# Refining a Minibinder Against a Streptomyces Carrier Domain

The target is a carrier domain-containing protein from Streptomyces, possibly a single domain of it.

Target sequence: MEQAATGTEETTLTAVRDVVAPLWCEALQVPEVADADDFFALGGHSLAALHVMTTVEQTYQVELGGVRDIWENPTLGEFVAAVAALVTDPAE

The starting binder is a helical protein of 93 residues: SNRARVEHYVDFPDNFAEDLRDFIRRYIDGGEDPDSPEARAQLRFFRRGAEDLEDMIRDIRRKARDLDPRERREYLDAARDRAEEARRLARRI

Here is the predicted structure of the unmutated complex.
């Protein structure tokens, strides 16, 4: 029962990255992003952050804290992990 | 480097103020529909961001602690000035 959770975490991280990476590419107007790339170093602005946040909230039916979530998790890998954690342990 | 990373974080309050000013021009002072879903999403985003500005400036100070003191002071002064502008604008929304 609990052993499926480990495989689910890896699948969830991959699934979330497959959604979020294209969003960053669109919002930042770059052709690709790596896990180590920093949203703000790539020119991330407030409206770019808004686009990413609202799309993630709608896709996963979660609530984010706004720009703070990217501010505290500024690389793609960090942000993907933060979203994946919310998806696997939603408040309800 | 740490300096390059700090420069990006210092730029955020300036970008926030610019985008908020554009929102006010379009939806508060201008003719675009302020009740549209887009306008409502932007309004909520700017209100939350404005509430967080002091915490974000405090966090920039921590992120910049390893920079040369004169350079650090220059970046923090710029970020604070833009955050003050953004807070002033936020009173209009």
């Amino acid at each position: 029962m609990e052993q499926a959770a480990t495989g689910t975490e890896e699948t969830t991280l991959t699934a979330v990255r497959d959604v979020v990476a294209p969003l960053w590419c669109e919002a930042l107007q770059v052709p690709e992003v790596a896990d180590a790339d920093d949203f703000f170093a790539l020119g991330g602005h407030s409206l770019a952050a808004l686009h990413v946040m609202t799309t993630v909230e709608q896709t996963y039916q979660v609530e984010l804290g706004g720009v703070r979530d990217i501010w505290e998790n500024p690389t793609l890998g960090e942000f993907v992990a933060a979203v994946a954690a919310l998806v696997t342990d939603p408040a309800e | 480097s740490n300096r390059a990373r700090v420069e990006h974080y210092v730029d955020f309050p300036d970008n926030f103020a610019e985008d908020l000013r554009d929102f006010i021009r379009r939806y508060i002072d201008g003719g675009e529909d302020p009740d549209s879903p887009e306008a409502r999403a932007q309004l909520r985003f700017f209100r939350r961001g404005a509430e967080d500005l002091e915490d974000m400036i405090r966090d920039i100070r921590r992120k910049a602690r390893d920079l040369d003191p004169r350079e650090r002071r220059e970046y923090l002064d710029a970020a604070r000035d833009r955050a003050e502008e953004a807070r002033r604008l936020a009173r209009r929304i």

The target's site spans helices and loops, combining hydrophobic Phe40, Leu47, Leu50, Val67 and Trp71 with polar Ser46 and charged Asp38, Glu57, Glu63 and Arg68. All structures and effects on binding described here are computed, not measured.

Each candidate is built from and compared with the baseline, the best design so far. Changes always concern binder residues.

## 1. Gln42Trp and Asp52Gln

In binder helix 2, Gln42 rests against target Leu50, and Asp52 forms a salt bridge with target Arg68. Predicted binding is about the same, so the baseline stays.

Trp42 touches target Leu47 and Leu50, while Gln52 hydrogen-bonds to the target backbone at Gly65, Val67 and Arg68. These contacts may offset the lost charge pair.

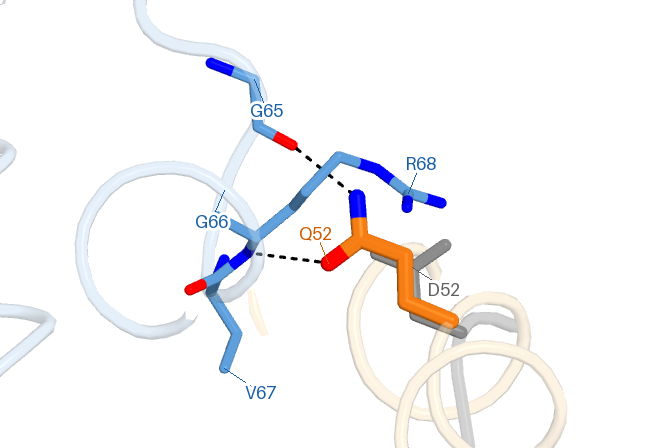
Asp52Gln, with the old side chain in gray, the new one in orange, and target Gly65, Gly66, Val67 and Arg68 in blue. These views use one predicted model apiece and draw its polar contacts as dashes; the text follows the consensus of the predictions, so the two can differ.

## 2. Arg5Tyr and His8Asn

In helix 1, Arg5 pairs with target Asp38, while His8 lies against target Phe40 and Ala41 and hydrogen-bonds to the Phe40 backbone. The candidate is roughly level by the score and is set aside.

Tyr5 finds no lasting partner and Asn8 keeps only Ala41, suggesting that the original polar contacts contribute little.

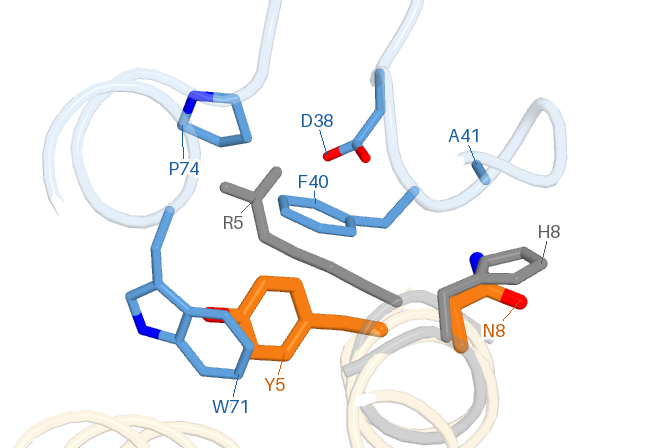
Arg5Tyr and His8Asn near target Asp38, Phe40 and Ala41.

## 3. Phe45Met and Asp59Gly

Phe45, in helix 2, nestles among target Ser46, Ala49, Leu50 and Val67. Further along, Asp59 hydrogen-bonds to target Trp71. These changes are predicted to destabilize the complex severely.

No reliable binding arrangement emerges. Flexible methionine may replace the ring poorly, and glycine may weaken the helix, but their effects cannot be separated.

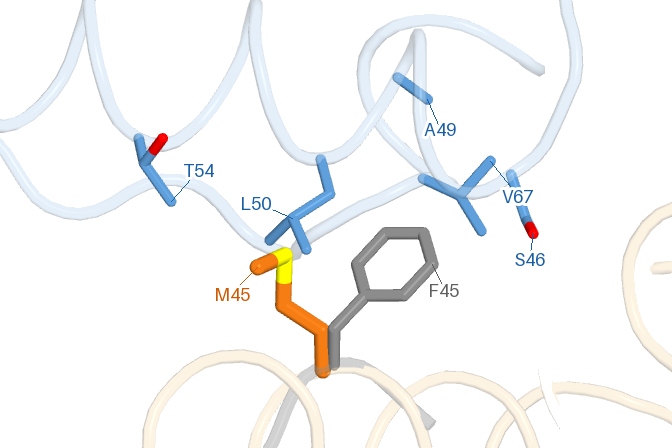
Phe45Met overlaid on the baseline complex, beside target Ser46, Ala49, Leu50 and Val67.

## 4. Glu7Arg, His8Tyr and Met56Arg

Glu7, in helix 1, has no lasting target contact, whereas His8 meets target Phe40 and Ala41. Met56, in helix 2, covers target Val67 and Trp71. The candidate is predicted to bind worse.

Tyr8 lacks histidine's backbone hydrogen bond, Arg56 loses Val67, and binder Asp59 releases Trp71, although binder Arg48 gains a salt bridge with target Glu63. Placing a charge against a hydrophobic patch is one plausible cost.

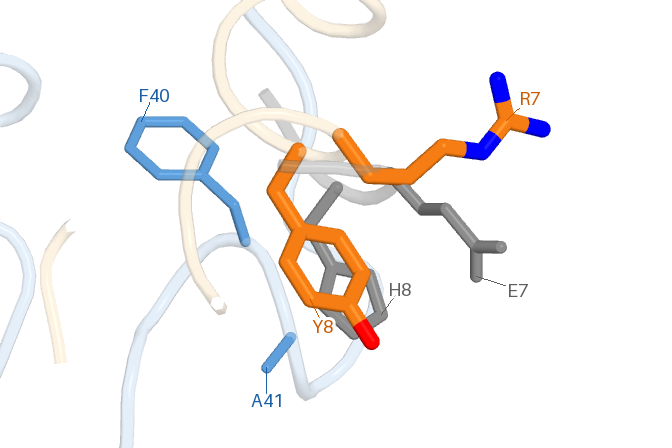
Glu7Arg and His8Tyr with target Phe40 and Ala41.

## 5. Phe12Ile, Arg48Tyr and Met56Tyr

Phe12, in helix 1, contacts target Phe40, Ser46, Val67 and Trp71, sharing the last two with Met56. Arg48, in helix 2, hydrogen-bonds to the backbone of target Leu64. By the score, the result is far inferior.

The binder cannot be placed with confidence. Losing the central Phe12 ring may matter, though either accompanying change could be responsible.

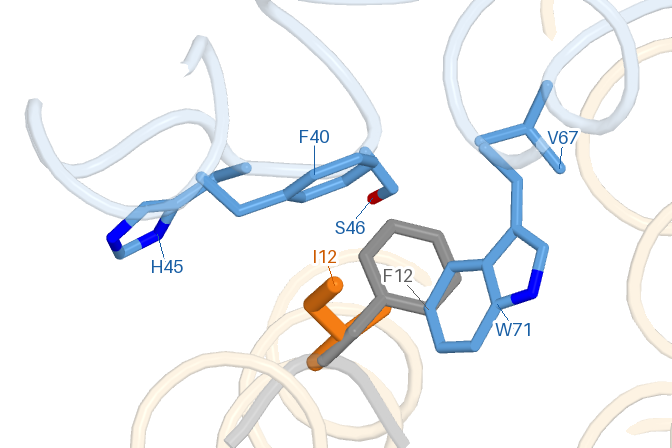
Phe12Ile overlaid on the baseline complex, among target Phe40, Ser46, Val67 and Trp71.

## 6. Asn15Tyr, Arg48Lys and Asp52His

Asn15, in helix 1, touches target His45, Arg48 bonds to the target's Leu64 backbone, and Asp52 pairs with target Arg68. The combination is predicted to impair binding.

Tyr15 and Lys48 preserve those contacts and add target Ser46 and Gly65, respectively. His52 still touches Arg68 but forms no salt bridge, a loss that may outweigh the additions.

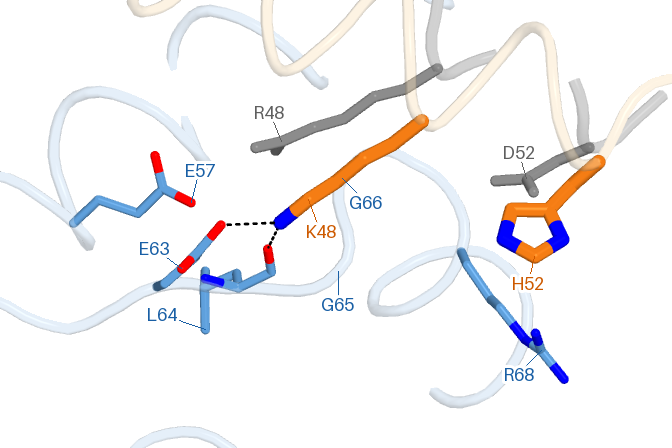
Arg48Lys and Asp52His near target Leu64, Gly65 and Arg68.

## 7. Asp35Asn

Asp35 occupies a binder loop and has no persistent target partner. Predicted binding is essentially unchanged, and the baseline stands. Asn35 is equally uninvolved, which probably explains why removing the charge matters little.

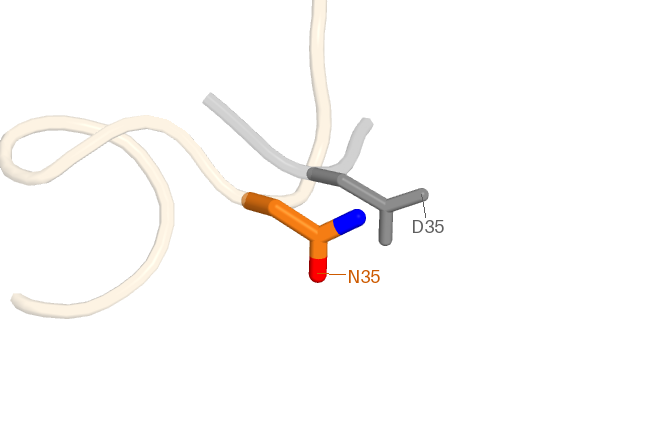
Asp35Asn, with no target residue close enough to draw.

## 8. Phe16Tyr and Phe46Val

Phe16, in helix 1, leans on target Ser46, and Phe46, in helix 2, grazes target Ser46 and Leu47. This candidate is predicted to bind much worse.

Its position on the target is uncertain. The added hydroxyl may be hard to bury, or the smaller valine may undermine the binder's own packing.

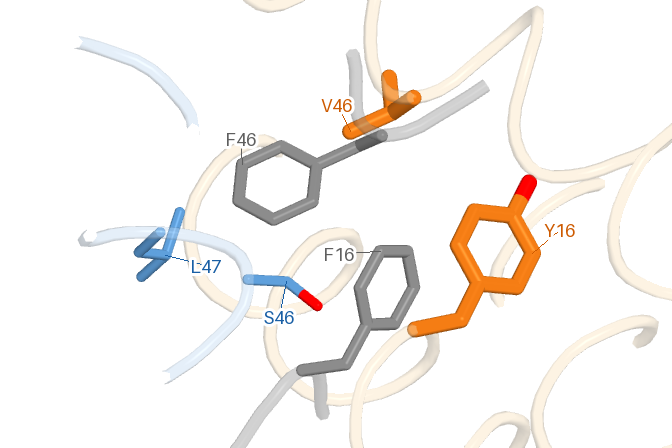
Phe16Tyr and Phe46Val beside target Ser46 and Leu47.

## 9. Phe45Val

Here Phe45, which sits against target Ser46, Ala49, Leu50 and Val67, changes alone. Valine is predicted to destabilize the complex greatly.

No dependable model of the contacts results. Valine is short and less suited to helices, and together with candidate 3, this suggests that the patch needs a broad aromatic side chain.

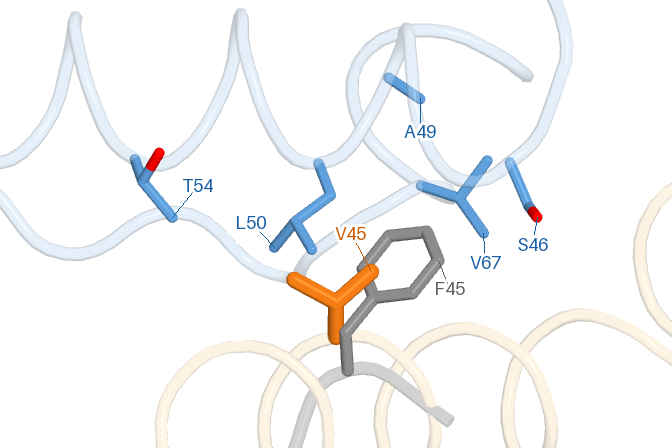
Phe45Val overlaid on the baseline complex, facing target Ser46, Ala49, Leu50 and Val67.

## 10. His8Phe, Pro34Leu and Met56Leu

His8 contacts target Phe40 and Ala41, loop residue Pro34 has no regular partner, and Met56 touches target Val67 and Trp71. The score hardly distinguishes this candidate from the baseline, which remains.

Phe8 meets target Phe40, Trp71 and Pro74, and Leu56 keeps Trp71. Binder Arg5 gains target Pro74 and Glu78, while binder Gln42 loses target Leu50. The gains and losses appear to cancel.

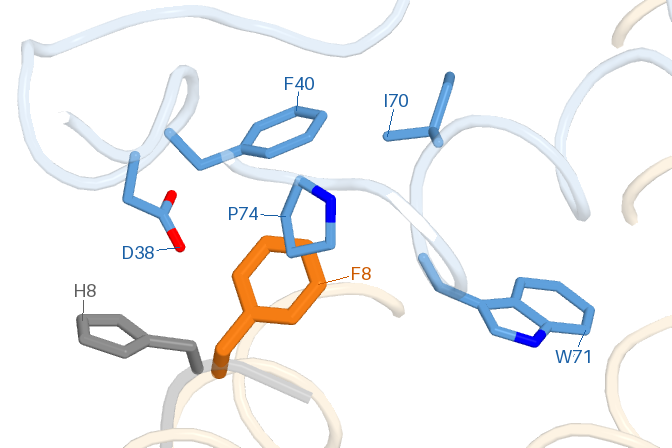
His8Phe near target Phe40, Trp71 and Pro74, with the old binder overlaid on the new arrangement.

## 11. Met56Leu, Lys63Arg and Glu84Arg

Met56 lies on target Val67 and Trp71, and Lys63, also in helix 2, brushes Trp71. Glu84, in helix 3, makes no lasting target contact. The candidate is predicted to bind better and becomes the baseline.

Leu56 contacts target Arg68 and Trp71, while neither new arginine adds a contact. Binder Phe16 gains Val67, and binder Asp59 loses its bond to Trp71. Packing may improve, but leucine cannot take sole credit, especially as candidate 10 includes it without a net gain.

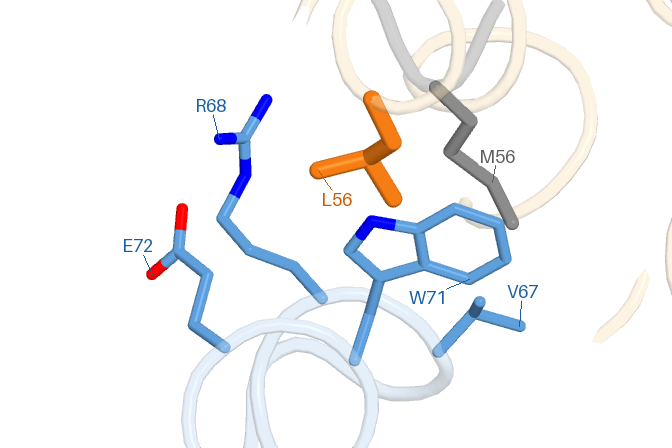
Met56Leu beside target Val67, Arg68 and Trp71.

## 12. Asp55Glu

In this baseline, Asp55 of helix 2 only skims target Arg68. Lengthening it is predicted to impair binding sharply.

Glu55 rests against Arg68, but binder Leu56 loses that residue, and binder Phe12 and Phe45 lose target His45 and Ala49, respectively. Binder Asp59 also approaches the like-charged target Glu72. Despite new contacts with target Leu47, the longer side chain seems to disturb the wider fit.

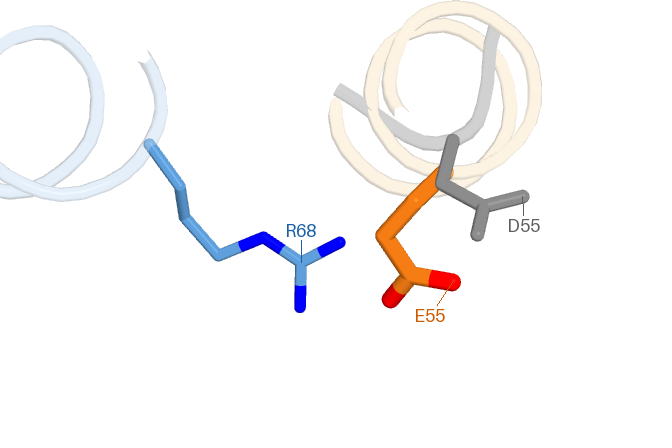
Asp55Glu next to target Arg68.

## 13. Pro13Phe

Pro13 lies within helix 1 without consistently touching the target. Phenylalanine is predicted to stabilize the complex, and the change is carried forward.

Phe13 takes over contact with target Trp71 from binder Phe12, and binder Asp59 regains its hydrogen bond there. Binder His8 loses its backbone bond, and Leu56 leaves target Arg68. Aromatic packing, a more regular helix without proline, or both may explain the gain.

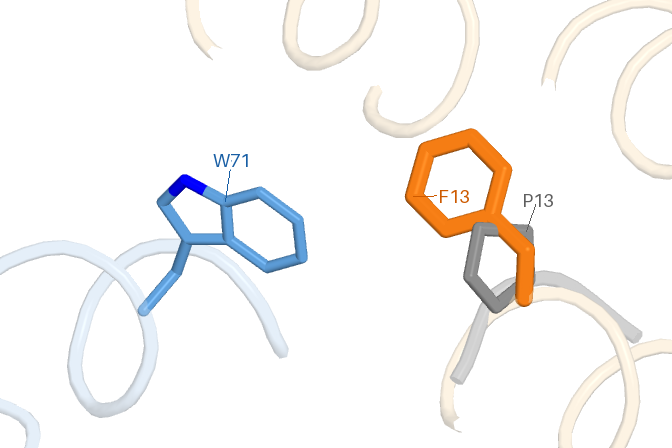
Pro13Phe next to target Trp71.

## 14. Asn15Arg and Ala50Val

Asn15 touches target His45, while Ala50, in helix 2, has no stable target contact. The pair is far inferior by the score.

Arg15 keeps His45 and Val50 gains no partner, so the contacts do not explain the drop.

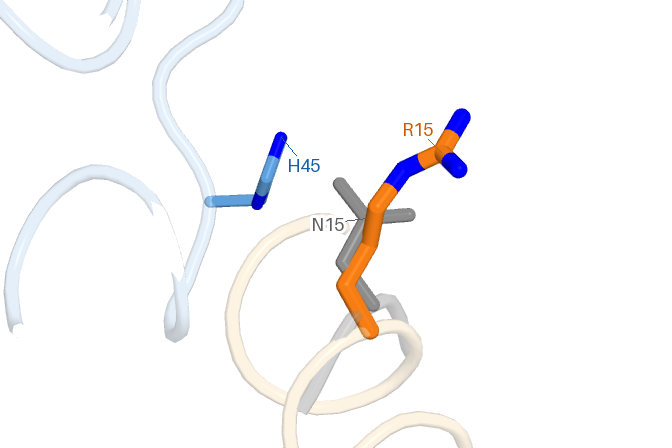
Asn15Arg beside target His45.

## 15. Ile24Val and Gln42Ala

Ile24, in helix 1, has no regular target partner, and Gln42 rests on target Leu50. Shortening both is predicted to improve binding, giving a new baseline.

Val24 remains uninvolved, Ala42 just brushes Leu50, and binder Phe45 gains target Gly66. Less bulk may let helix 2 settle better, though neither change is tested alone.

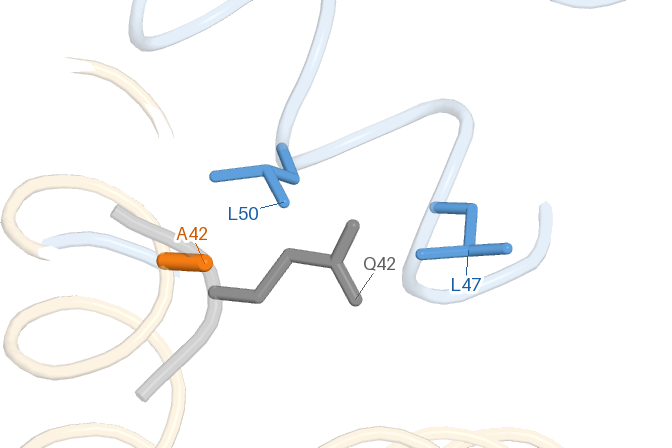
Gln42Ala near target Leu47 and Leu50.

## 16. Asp52Trp

Asp52 holds its salt bridge with target Arg68. With tryptophan there, the candidate is predicted to bind far worse.

Trp52 lies against target Gly65 and Arg68, and binder Asn15 gains hydrogen bonding to target Ser46. The ring supplies neither aspartate's charge nor the backbone bonds of glutamine in candidate 1, so polar pairing probably matters more here than bulk.

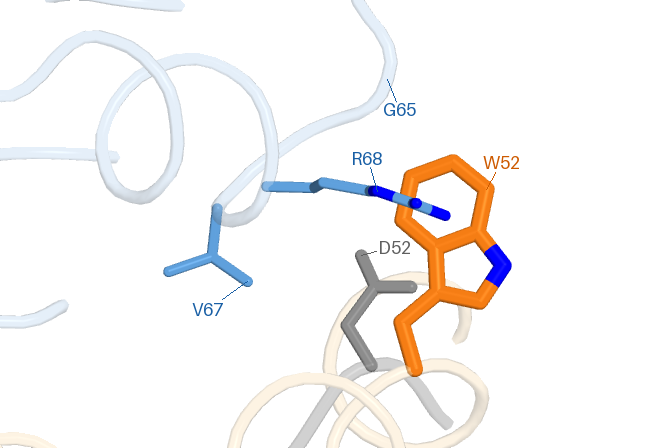
Asp52Trp beside target Gly65, Val67 and Arg68.

## 17. Arg44His

In the current baseline, Arg44 of helix 2 forms salt bridges with target Glu57 and Glu63 and bonds to the target's Leu64 backbone. Histidine leaves predicted binding about the same and is not adopted.

His44 retains none of these contacts. They may barely repay the cost of removing water from charged groups.

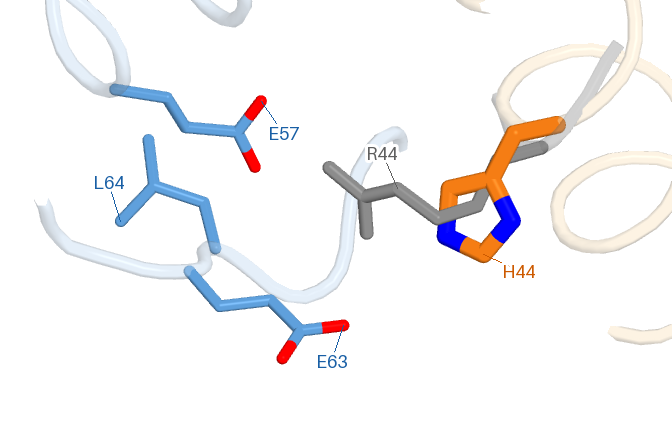
Arg44His near target Glu57, Glu63 and Leu64.

## 18. Arg5Asn and Arg44Asn

Arg5 pairs with target Asp38, and Arg44 engages target Glu57, Glu63 and Leu64. The candidate is comparable by the score, so the baseline holds.

Neither asparagine keeps a target partner, while binder Ala4 gains target Asp38, Phe40 and Ala41. That may compensate, or these salt bridges may simply be dispensable.

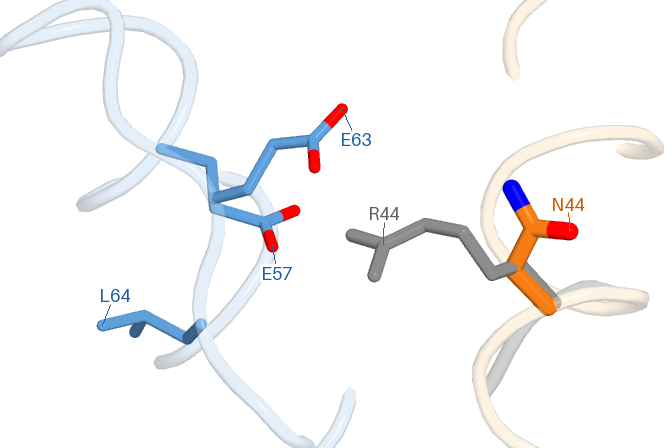
Arg44Asn near target Glu57, Glu63 and Leu64.

## What the target wants from a binder

The best design is candidate 15, which carries Pro13Phe, Ile24Val, Gln42Ala, Met56Leu, Lys63Arg and Glu84Arg. It is predicted to bind far better than the starting binder, with a confidently modelled interface.

Final sequence: SNRARVEHYVDFFDNFAEDLRDFVRRYIDGGEDPDSPEARAALRFFRRGAEDLEDLIRDIRRRARDLDPRERREYLDAARDRAREARRLARRI

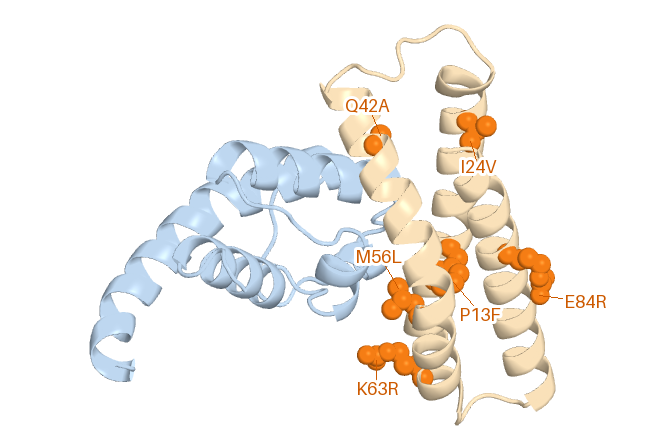
The final complex, with the target in pale blue, the binder in pale orange and the changed side chains as orange spheres.

The predictions favor an aromatic center, with binder Phe45 against target Ala49, Leu50 and Val67, and binder Phe12 and Phe16 around target Ser46 and Val67. Of these, only Phe45 is tested alone. Target Trp71 suits hydrophobic neighbors, supplied by binder Phe13, Leu56 and Ile60.

Opposite target Arg68, the predictions favor aspartate at binder positions 52 and 55, although glutamine appears tolerable at 52. Alanine at 42 is favored in combination with valine at 24. Binder positions 5, 8 and 44 are permissive despite their polar contacts.

They argue against shrinking Phe45, lengthening Asp55 or putting a bulky ring at 52. Less certainly, because other changes accompany them, they also disfavor arginine or tyrosine at binder positions 15 and 56.